Reading Mutations at a Minibinder Interface: DUF5678 Domain-Containing Protein

The target is a DUF5678 domain-containing protein from Methanosarcinales, and the sequence shown may be one domain of it.

Target sequence: MRDKDHEWIIEHEQELETKYSGKYVAVVDGTIVAVERTSLEADKKGREKTKKLPLVTYVPKSGEELVLI
Starting binder, the first running best: QLINEIKDPSEKRFLKDQLYIFALRAKKAGGGGFTFRVSKELAKKLLPVLEELIEEEEDEELKDYFKIFKAIFKKIQ

Backbone model:
Amino acid sequence: MRDKDHEWIIEHEQELETKYSGKYVAVVDGTIVAVERTSLEADKKGREKTKKLPLVTYVPKSGEELVLI
Amino acid sequence: QLINEIKDPSEKRFLKDQLYIFALRAKKAGGGGFTFRVSKELAKKLLPVLEELIEEEEDEELKDYFKIFKAIFKKIQ
């Protein structure tokens, strides 16, 4: 849906896991605009800051379930 | 938890976006092996949304990934 921000998240996965483990990160136009403890807070602050709908992703912690495909 | 009924539009949008991220990562990996981490709590919330996406999605490759995710997340439950 928001292909460029999806691609940004995929390309920066290692950075996100290093810096924001266990947090929700809101991304708008390839920029992190909010980092919060819930998806709703990240969405709200991202919208307030940018007036756009952010792409919010959860950054998993080490030790959470590992899924292999 | 009301797993079968996600009423908050912002939460549902977040959950759908997560599934698209997972599917796009899997598609990009192309069968060369793909891993991701998901908490048990998140997996439980994603499951009812996966059922919606499988019905809604027109892209067969993405739909197939959603079906795979559904089977996996059922095991985590």

The structures here are computed, and so is every verdict on binding, which was judged from those predicted interfaces and not measured in a laboratory.

1. I'd call L42R neutral for binding the target, as a prediction: it ranked about level with the running best, which stayed as it was. Position 42 is in the binder's helix 2, where L42 made only light contact with target Y58. R42 lay against Y58 more fully and added a hydrogen bond to target Y24. Elsewhere, binder R25 lost its contact with target I10, and T35 lost its contact with target L66. Those losses may have offset what the longer, polar side chain gained.

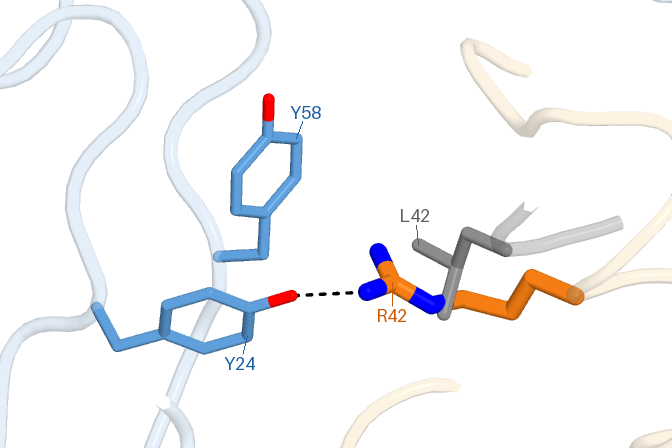
Close-up of L42R, with the old side chain in gray, the new one in orange and target residues Y24 and Y58 in blue. In every panel, a dashed line is a polar contact in that particular model; the discussion ignores those that don't recur across predictions.

2. Where F14Y is made, this binder's predicted affinity slips, and the mutation was not kept. F14, in helix 1, lay against target Y24, S39, V56, T57 and Y58. Y14 still reached Y24, S39 and V56 but lost T57 and Y58, while binder Q18 lost a hydrogen bond to the backbone of Y58. Tyrosine is phenylalanine plus a polar hydroxyl, and that extra group may sit poorly in a spot that had suited a plain aromatic ring.

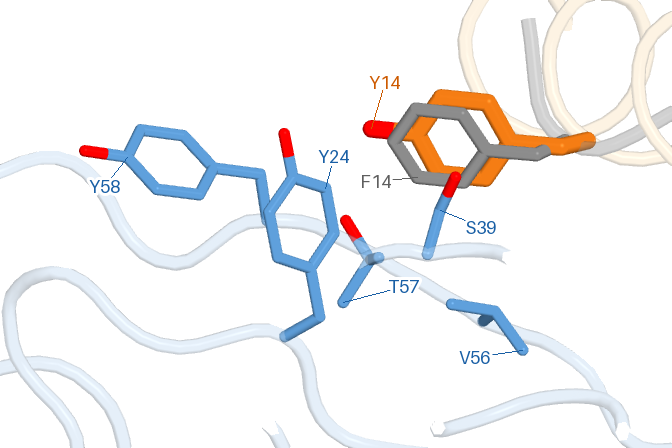
Close-up of F14Y, with target residues Y24, S39, V56, T57 and Y58.

3. What is modeled in this case is R25K, and it appears to enhance binding to the target, a plain predicted gain. K25 was carried forward into the running best. R25, in helix 1, rested on target I10 and formed a salt bridge with target E13, and K25 did both as well. Lysine keeps the positive charge that E13 calls for, which fits the contacts surviving, but they don't show why lysine came out ahead of arginine.

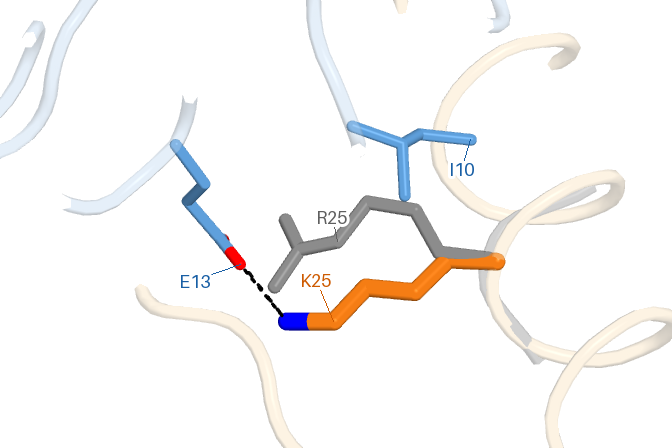
Close-up of R25K, with target residues I10 and E13.

4. I'd call D17P, F36W and I72Y, made together, a heavy loser for binding the target, by prediction, and none was kept. In helix 1, D17 had a salt bridge with target R2 and contact with L55; P17 touched target H6 and T57 instead. In strand 1, F36 had paired backbone to backbone with target V67 and covered its side chain, whereas W36 met only L66. In helix 3, I72 had rested on target V67 and I69, and Y72 held no steady contact. The whole binder also settled in a different pose. Proline tends to disrupt helices, which may have contributed, but the three effects can't be separated.

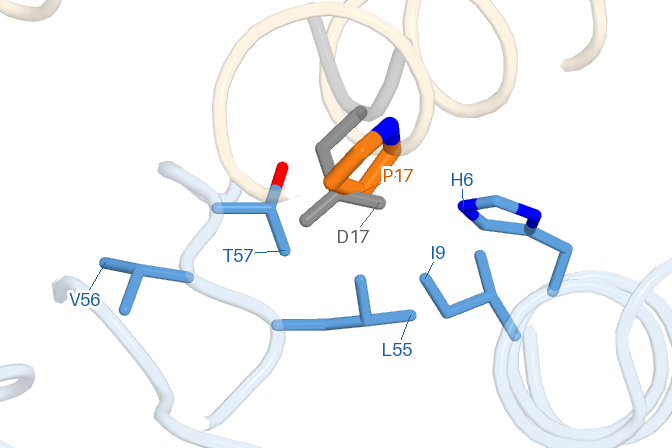
Close-up of D17P, with the old binder laid onto the new pose and target residues H6, I9, L55, V56 and T57.

5. Where R13M, F34Q and T35A are made together, this binder's affinity is predicted to fall sharply, so the running best stood. R13, in helix 1, had a salt bridge with target D43 and contact with L53, although the like charges of target R2 and R47 were nearby. In strand 1, F34 paired with the backbone of target I69 and covered its side chain, and T35 touched L66 and L68. The new model was too uncertain to place any of the replacements. Methionine has no charge to offer D43, a possible part of the loss, but the group hides each mutation's share.

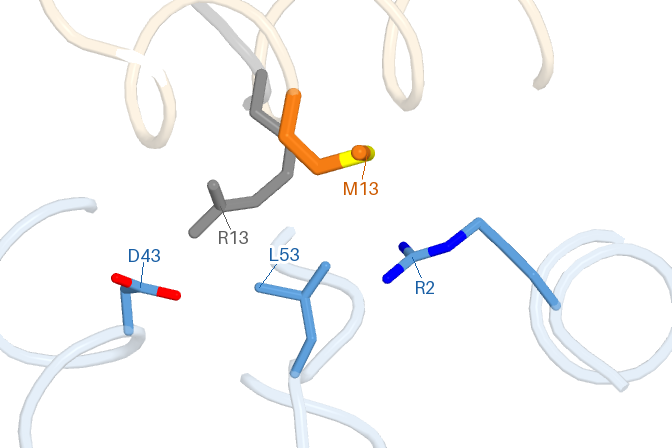
Close-up of R13M, with target residues R2, D43 and L53.

6. What is modeled in this case is S10A, D17N and G33K together, and the trio appears to enhance binding to the target, a plain predicted gain. All three joined the running best. In helix 1, S10 had a hydrogen bond to target D43, while A10 only brushed L40 and D43. Also in helix 1, D17 gave up its salt bridge with target R2 on becoming N17, which kept the contact with L55. In the loop before strand 1, G33 had scarcely met target I69, and K33 now lay against L68. That longer side chain brought the one clear new contact, so it may have helped, but no variant tested it alone.

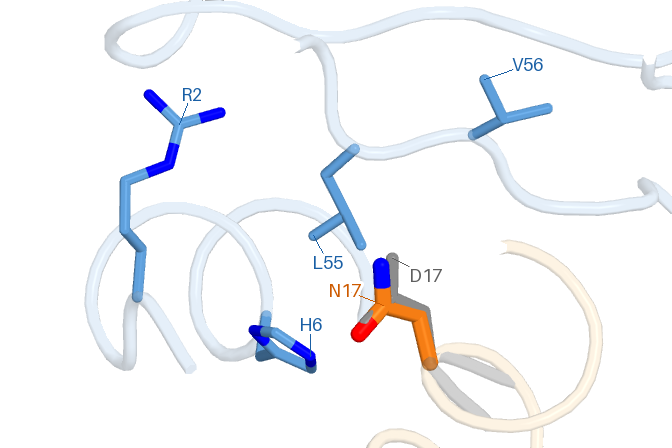
Close-up of D17N, with target residues R2, H6, L55 and V56.

7. I'd call L24M, K28I and F34Y, as a group, a loser for binding the target, on the prediction, and none was kept. In helix 1, L24 had touched target H6, E7 and I10, and M24 lost E7. K28 and I28 both rested on target I10. In strand 1, Y34 repeated F34's backbone pairing and side-chain contact with target I69. Away from the mutations, binder R37 lost its hydrogen bond to the backbone of target S62. These losses fit a weaker interface, but no single mutation can be blamed.

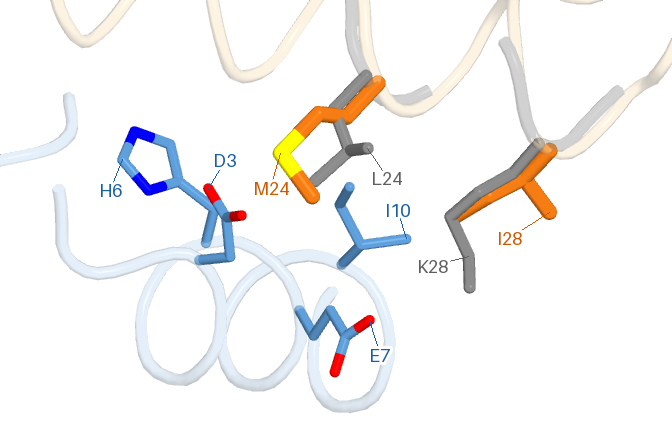
Close-up of L24M and K28I, with target residues D3, H6, E7 and I10.

8. Where F36M, R37K and V38I are made together, this binder's predicted affinity slips, and the running best was unchanged. All three sit in strand 1. F36 had paired with the backbone of target V67, but M36 paired with L66 and its side chain met L68. R37 had hydrogen-bonded to the backbone of target S62 and E64; K37 instead formed a salt bridge with target E17. V38 lost its backbone hydrogen bond with target E65 on becoming I38. One new salt bridge probably didn't make up for the disturbed strand pairing, though the group leaves open which mutation disturbed it.

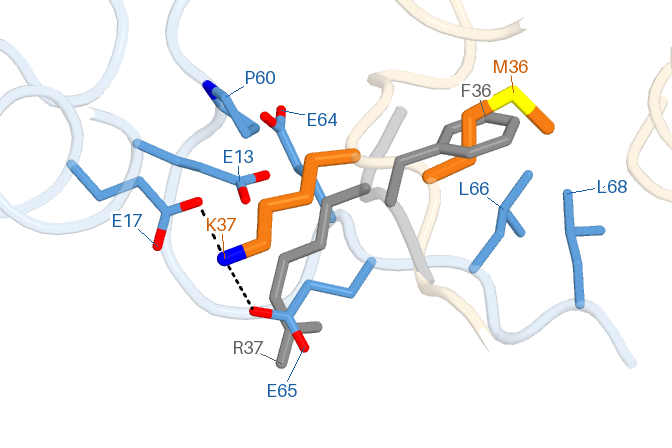
Close-up of R37K and F36M, with target residues E13, E17, P60, E64, E65, L66 and L68.

9. What is modeled in this case is F34V, and it appears to enhance binding to the target, again a plain predicted gain. V34 was carried forward. Both F34 and V34, in strand 1, paired backbone to backbone with target I69 and touched its side chain. A smaller apolar side chain is evidently enough to keep that contact in the model. Why it ranked better than phenylalanine is not visible in the contacts.

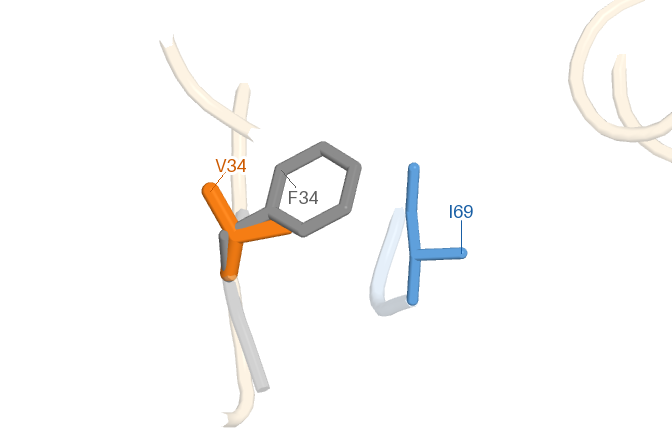
Close-up of F34V, with target residue I69.

10. I'd call F14Y, K25Q and K33Y, taken together, a clear loser for binding the target: the predicted drop was large, and none was kept. F14 had its broad contact with target Y24, S39, V56, T57 and Y58. K25 rested on I10 and held a salt bridge with E13, and K33 lay against L68. None of the new side chains could be placed with confidence. Glutamine is uncharged and can't form K25's salt bridge, which may be part of the trouble. F14Y had also been predicted to weaken binding by itself, but the rest of this loss can't be divided.

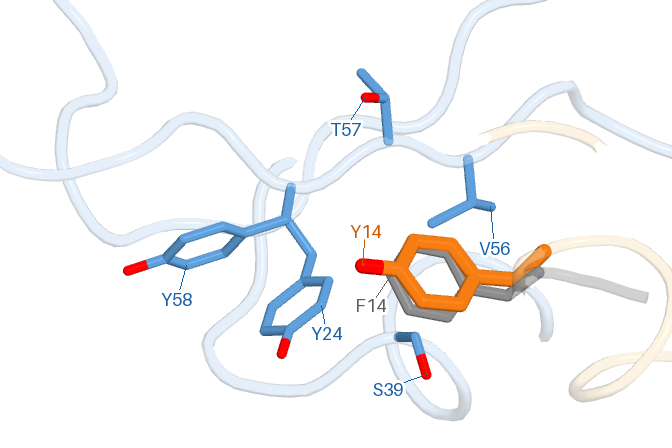
Close-up of F14Y within this group, with target residues Y24, S39, V56, T57 and Y58.

11. Where R37L is made, this binder's affinity is predicted to fall sharply, and R37 stayed. This strand 1 arginine touched target P60, S62 and L66 and hydrogen-bonded to the backbone of S62 and E64. L37 touched only Y58 and P60. Nearby, binder V34 lost both its backbone pairing and its side-chain contact with target I69. Leucine's side chain can't form hydrogen bonds, a likely reason for at least part of the loss.

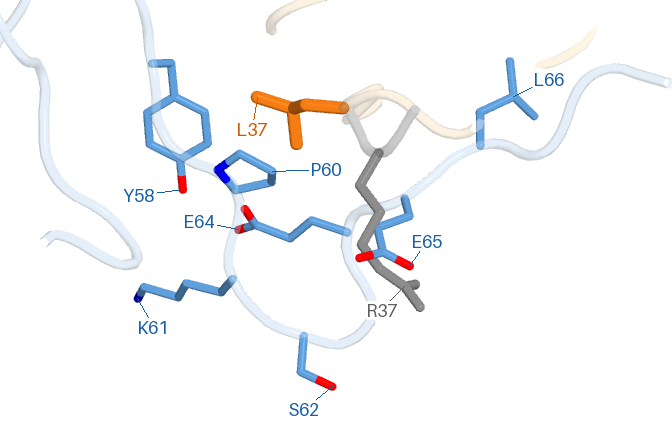
Close-up of R37L, with target residues Y58, P60, K61, S62, E64, E65 and L66.

12. What is modeled in this case is I21T, and it appears to leave binding to the target unaffected, as far as the prediction can tell. The running best kept I21. This helix 1 isoleucine rested on target H6 and I9, whereas T21 made only faint contact with H6, I9 and I10. Meanwhile, the backbone of binder N17 gained a hydrogen bond to target H6, and binder I68 gained contact with target I69. Those gains may have balanced the smaller, more polar side chain's weaker hold.

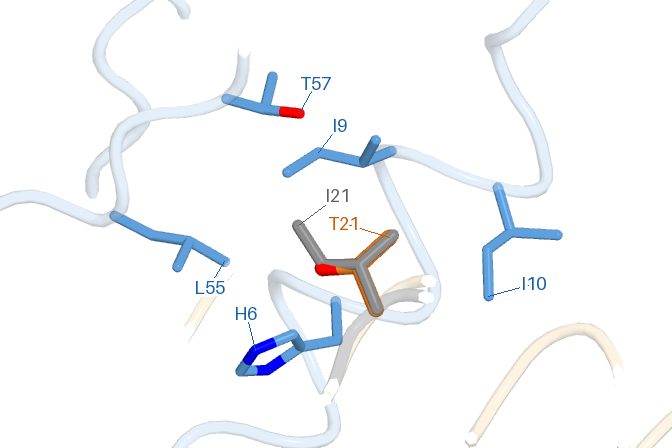
Close-up of I21T, with target residues H6, I9, I10, L55 and T57.

13. I'd call F36V a strong loser for binding the target, by prediction, and F36 stayed. V36, in strand 1, kept the backbone pairing with target V67 and some side-chain contact with it, but lost F36's contact with I69. Binder K33 also came away from target L68, and R37 lost its hydrogen bond to the backbone of S62. Valine is much smaller than phenylalanine and probably covers too little here, even though the same swap was predicted to help at position 34.

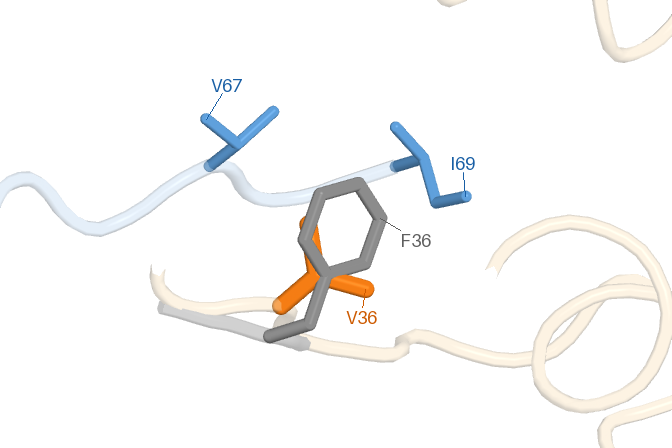
Close-up of F36V, with target residues V67 and I69.

14. Where I21W is made, this binder's affinity is predicted to fall sharply, so I21 was retained. I21 had rested on target H6 and I9 from helix 1. With W21, the model gave no trustworthy placement, so there are no new contacts to read. Threonine was tolerated here, which suggests that tryptophan's bulk is the difficulty.

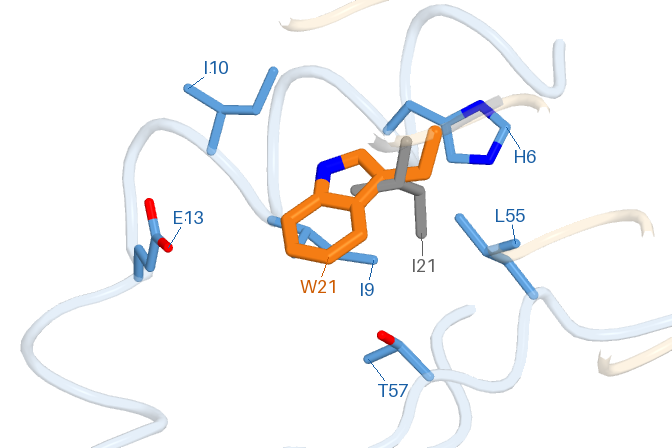
Close-up of I21W, with target residues H6, I9, I10, E13, L55 and T57.

15. What is modeled in this case is F14L, N17S and K25G together, and the group appears to impair binding to the target badly, by prediction. None was kept. All three lie in helix 1. L14 held target S39 and V56 and met L40 and D43, but lost Y24, T57 and Y58. S17 only grazed L55, which N17 had covered better. G25 lost K25's salt bridge with target E13 and had only slight contact with H6 and I10. Glycine has no side chain to reach E13, a plausible contributor, though the group doesn't isolate it. New salt bridges from binder K28 to target E7 and from R37 to E17 did not rescue the variant.

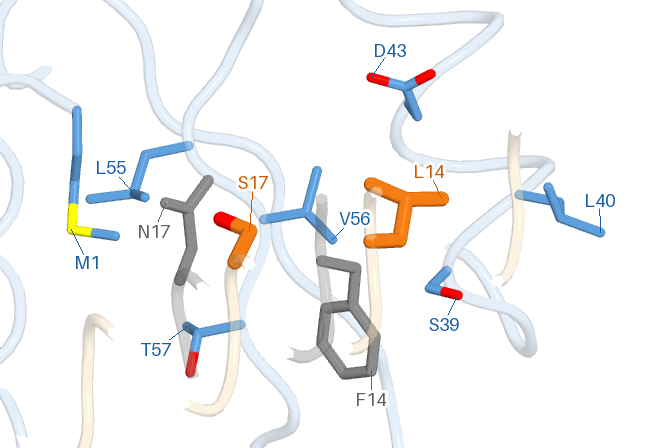
Close-up of F14L and N17S, with target residues M1, S39, L40, D43, L55, V56 and T57.

16. I'd call F36A a strong loser for binding the target, on the prediction, and F36 remained in the running best. A36 paired with the backbone of target L66 instead of V67, and its small side chain met L68 instead of V67 and I69. Binder T35 lost contact with L66 and L68, while V34 now paired with the backbone of L68. Alanine is probably too small to fill phenylalanine's place.

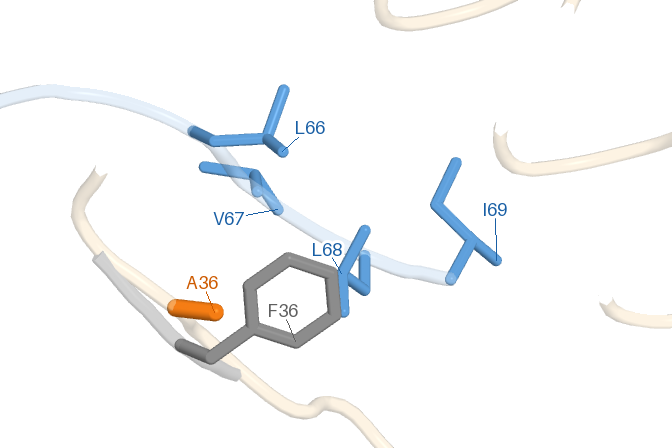
Close-up of F36A, with target residues L66, V67, L68 and I69.

17. Where F69Y is made, this binder's affinity is predicted to fall sharply, and F69 was kept. F69, in helix 3, rested on target I69, while Y69 met L68 instead. Binder L24 also lost target E7 and I10, and F36 lost its side-chain contact with V67. The added hydroxyl may be unwelcome against such an apolar surface.

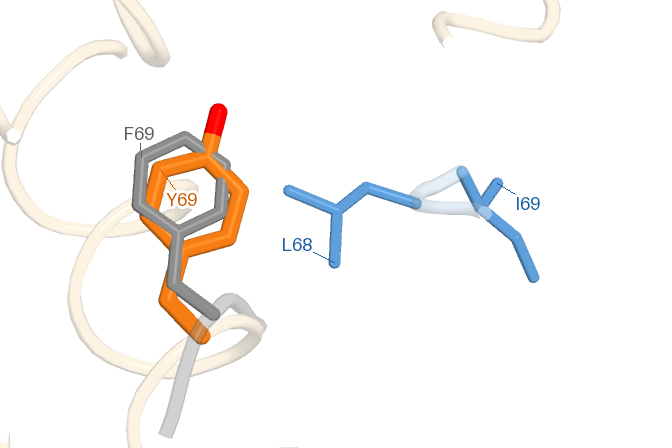
Close-up of F69Y, with target residues L68 and I69.

18. What is modeled in this case is E11M, and it appears to impair binding to the target, a plain predicted loss. E11 stayed. This helix 1 glutamate had only grazed target S39 and L40, and M11 lay more firmly on L40. But binder D8 lost its own contact with L40, and R37 lost its hydrogen bond to the backbone of S62. The apolar gain seems not to have covered those losses.

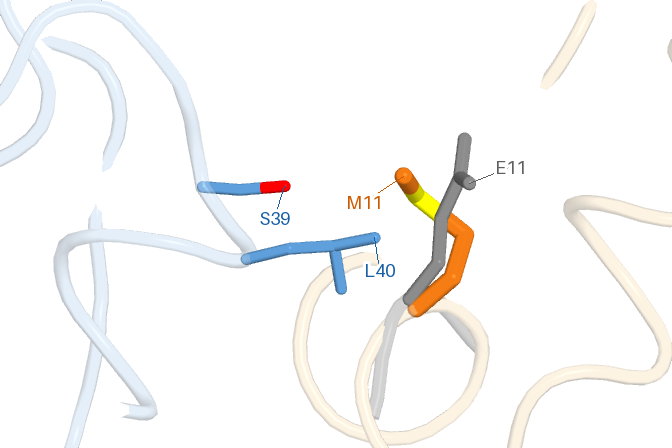
Close-up of E11M, with target residues S39 and L40.

19. I'd call F73S a strong loser for binding the target, by prediction, and the running best was unchanged. F73, in helix 3, made only slight contact with target V67, and S73 made no steady contact. Binder K33, V34 and T35 lost contact with target L68, I69 and L66 respectively. So small a direct contact hardly explains so large a drop. Replacing a large apolar side chain with a small polar one may have acted indirectly.

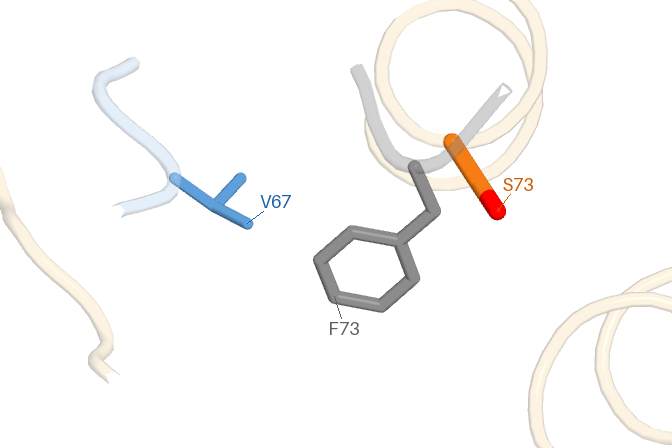
Close-up of F73S, with target residue V67.

The overall best is the running best that stood after F34V. It carries S10A, D17N, R25K, G33K and F34V, and is predicted to bind far better than the starting design.

Final binder: QLINEIKDPAEKRFLKNQLYIFALKAKKAGGGKVTFRVSKELAKKLLPVLEELIEEEEDEELKDYFKIFKAIFKKIQ

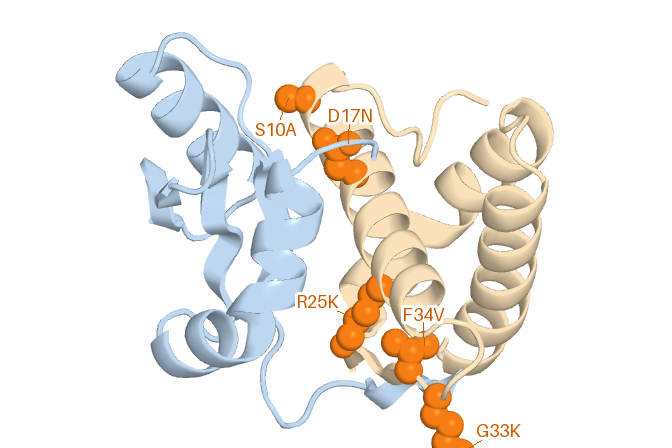
The whole final complex, with the target in pale blue, the binder in pale orange and the side chains that differ from the start as orange spheres.

What does this target want from a binder? The predictions favor large, purely apolar aromatics at three positions. F36 covers target V67 and I69, and both valine and alanine cost a great deal there. F69 rests on I69, and F14 spans Y24, S39, V56, T57 and Y58; at both, tyrosine was predicted to be worse. F73 also looks worth keeping, although its direct contact is slight.

Bigger is not better everywhere. Position 34 favored valine over phenylalanine against I69, and position 21 accepted isoleucine or threonine but not tryptophan. Position 42 took leucine or arginine about equally.

Charge and hydrogen bonding matter at the edges. Position 25 favors a positive side chain facing target E13, with lysine ahead of arginine. R37 is best kept for its hydrogen bonds to the backbone of S62 and E64, since leucine lost them at great cost. R13 faces D43 and is a sensible residue to hold, but its replacement was tried only within a group. E11 is also favored over methionine, despite its light contact.

Some advice must stay tentative. A10, N17 and K33 arrived together, so their separate worth is unknown. Proline at 17 and glutamine or glycine at 25 appeared only in groups that fared badly, so they are reasonable to avoid but not proven culprits. Above all, the predictions favor keeping strand 1 paired with target E65, V67 and I69, and judging a mutation by what its neighbors lose as well as by what it gains.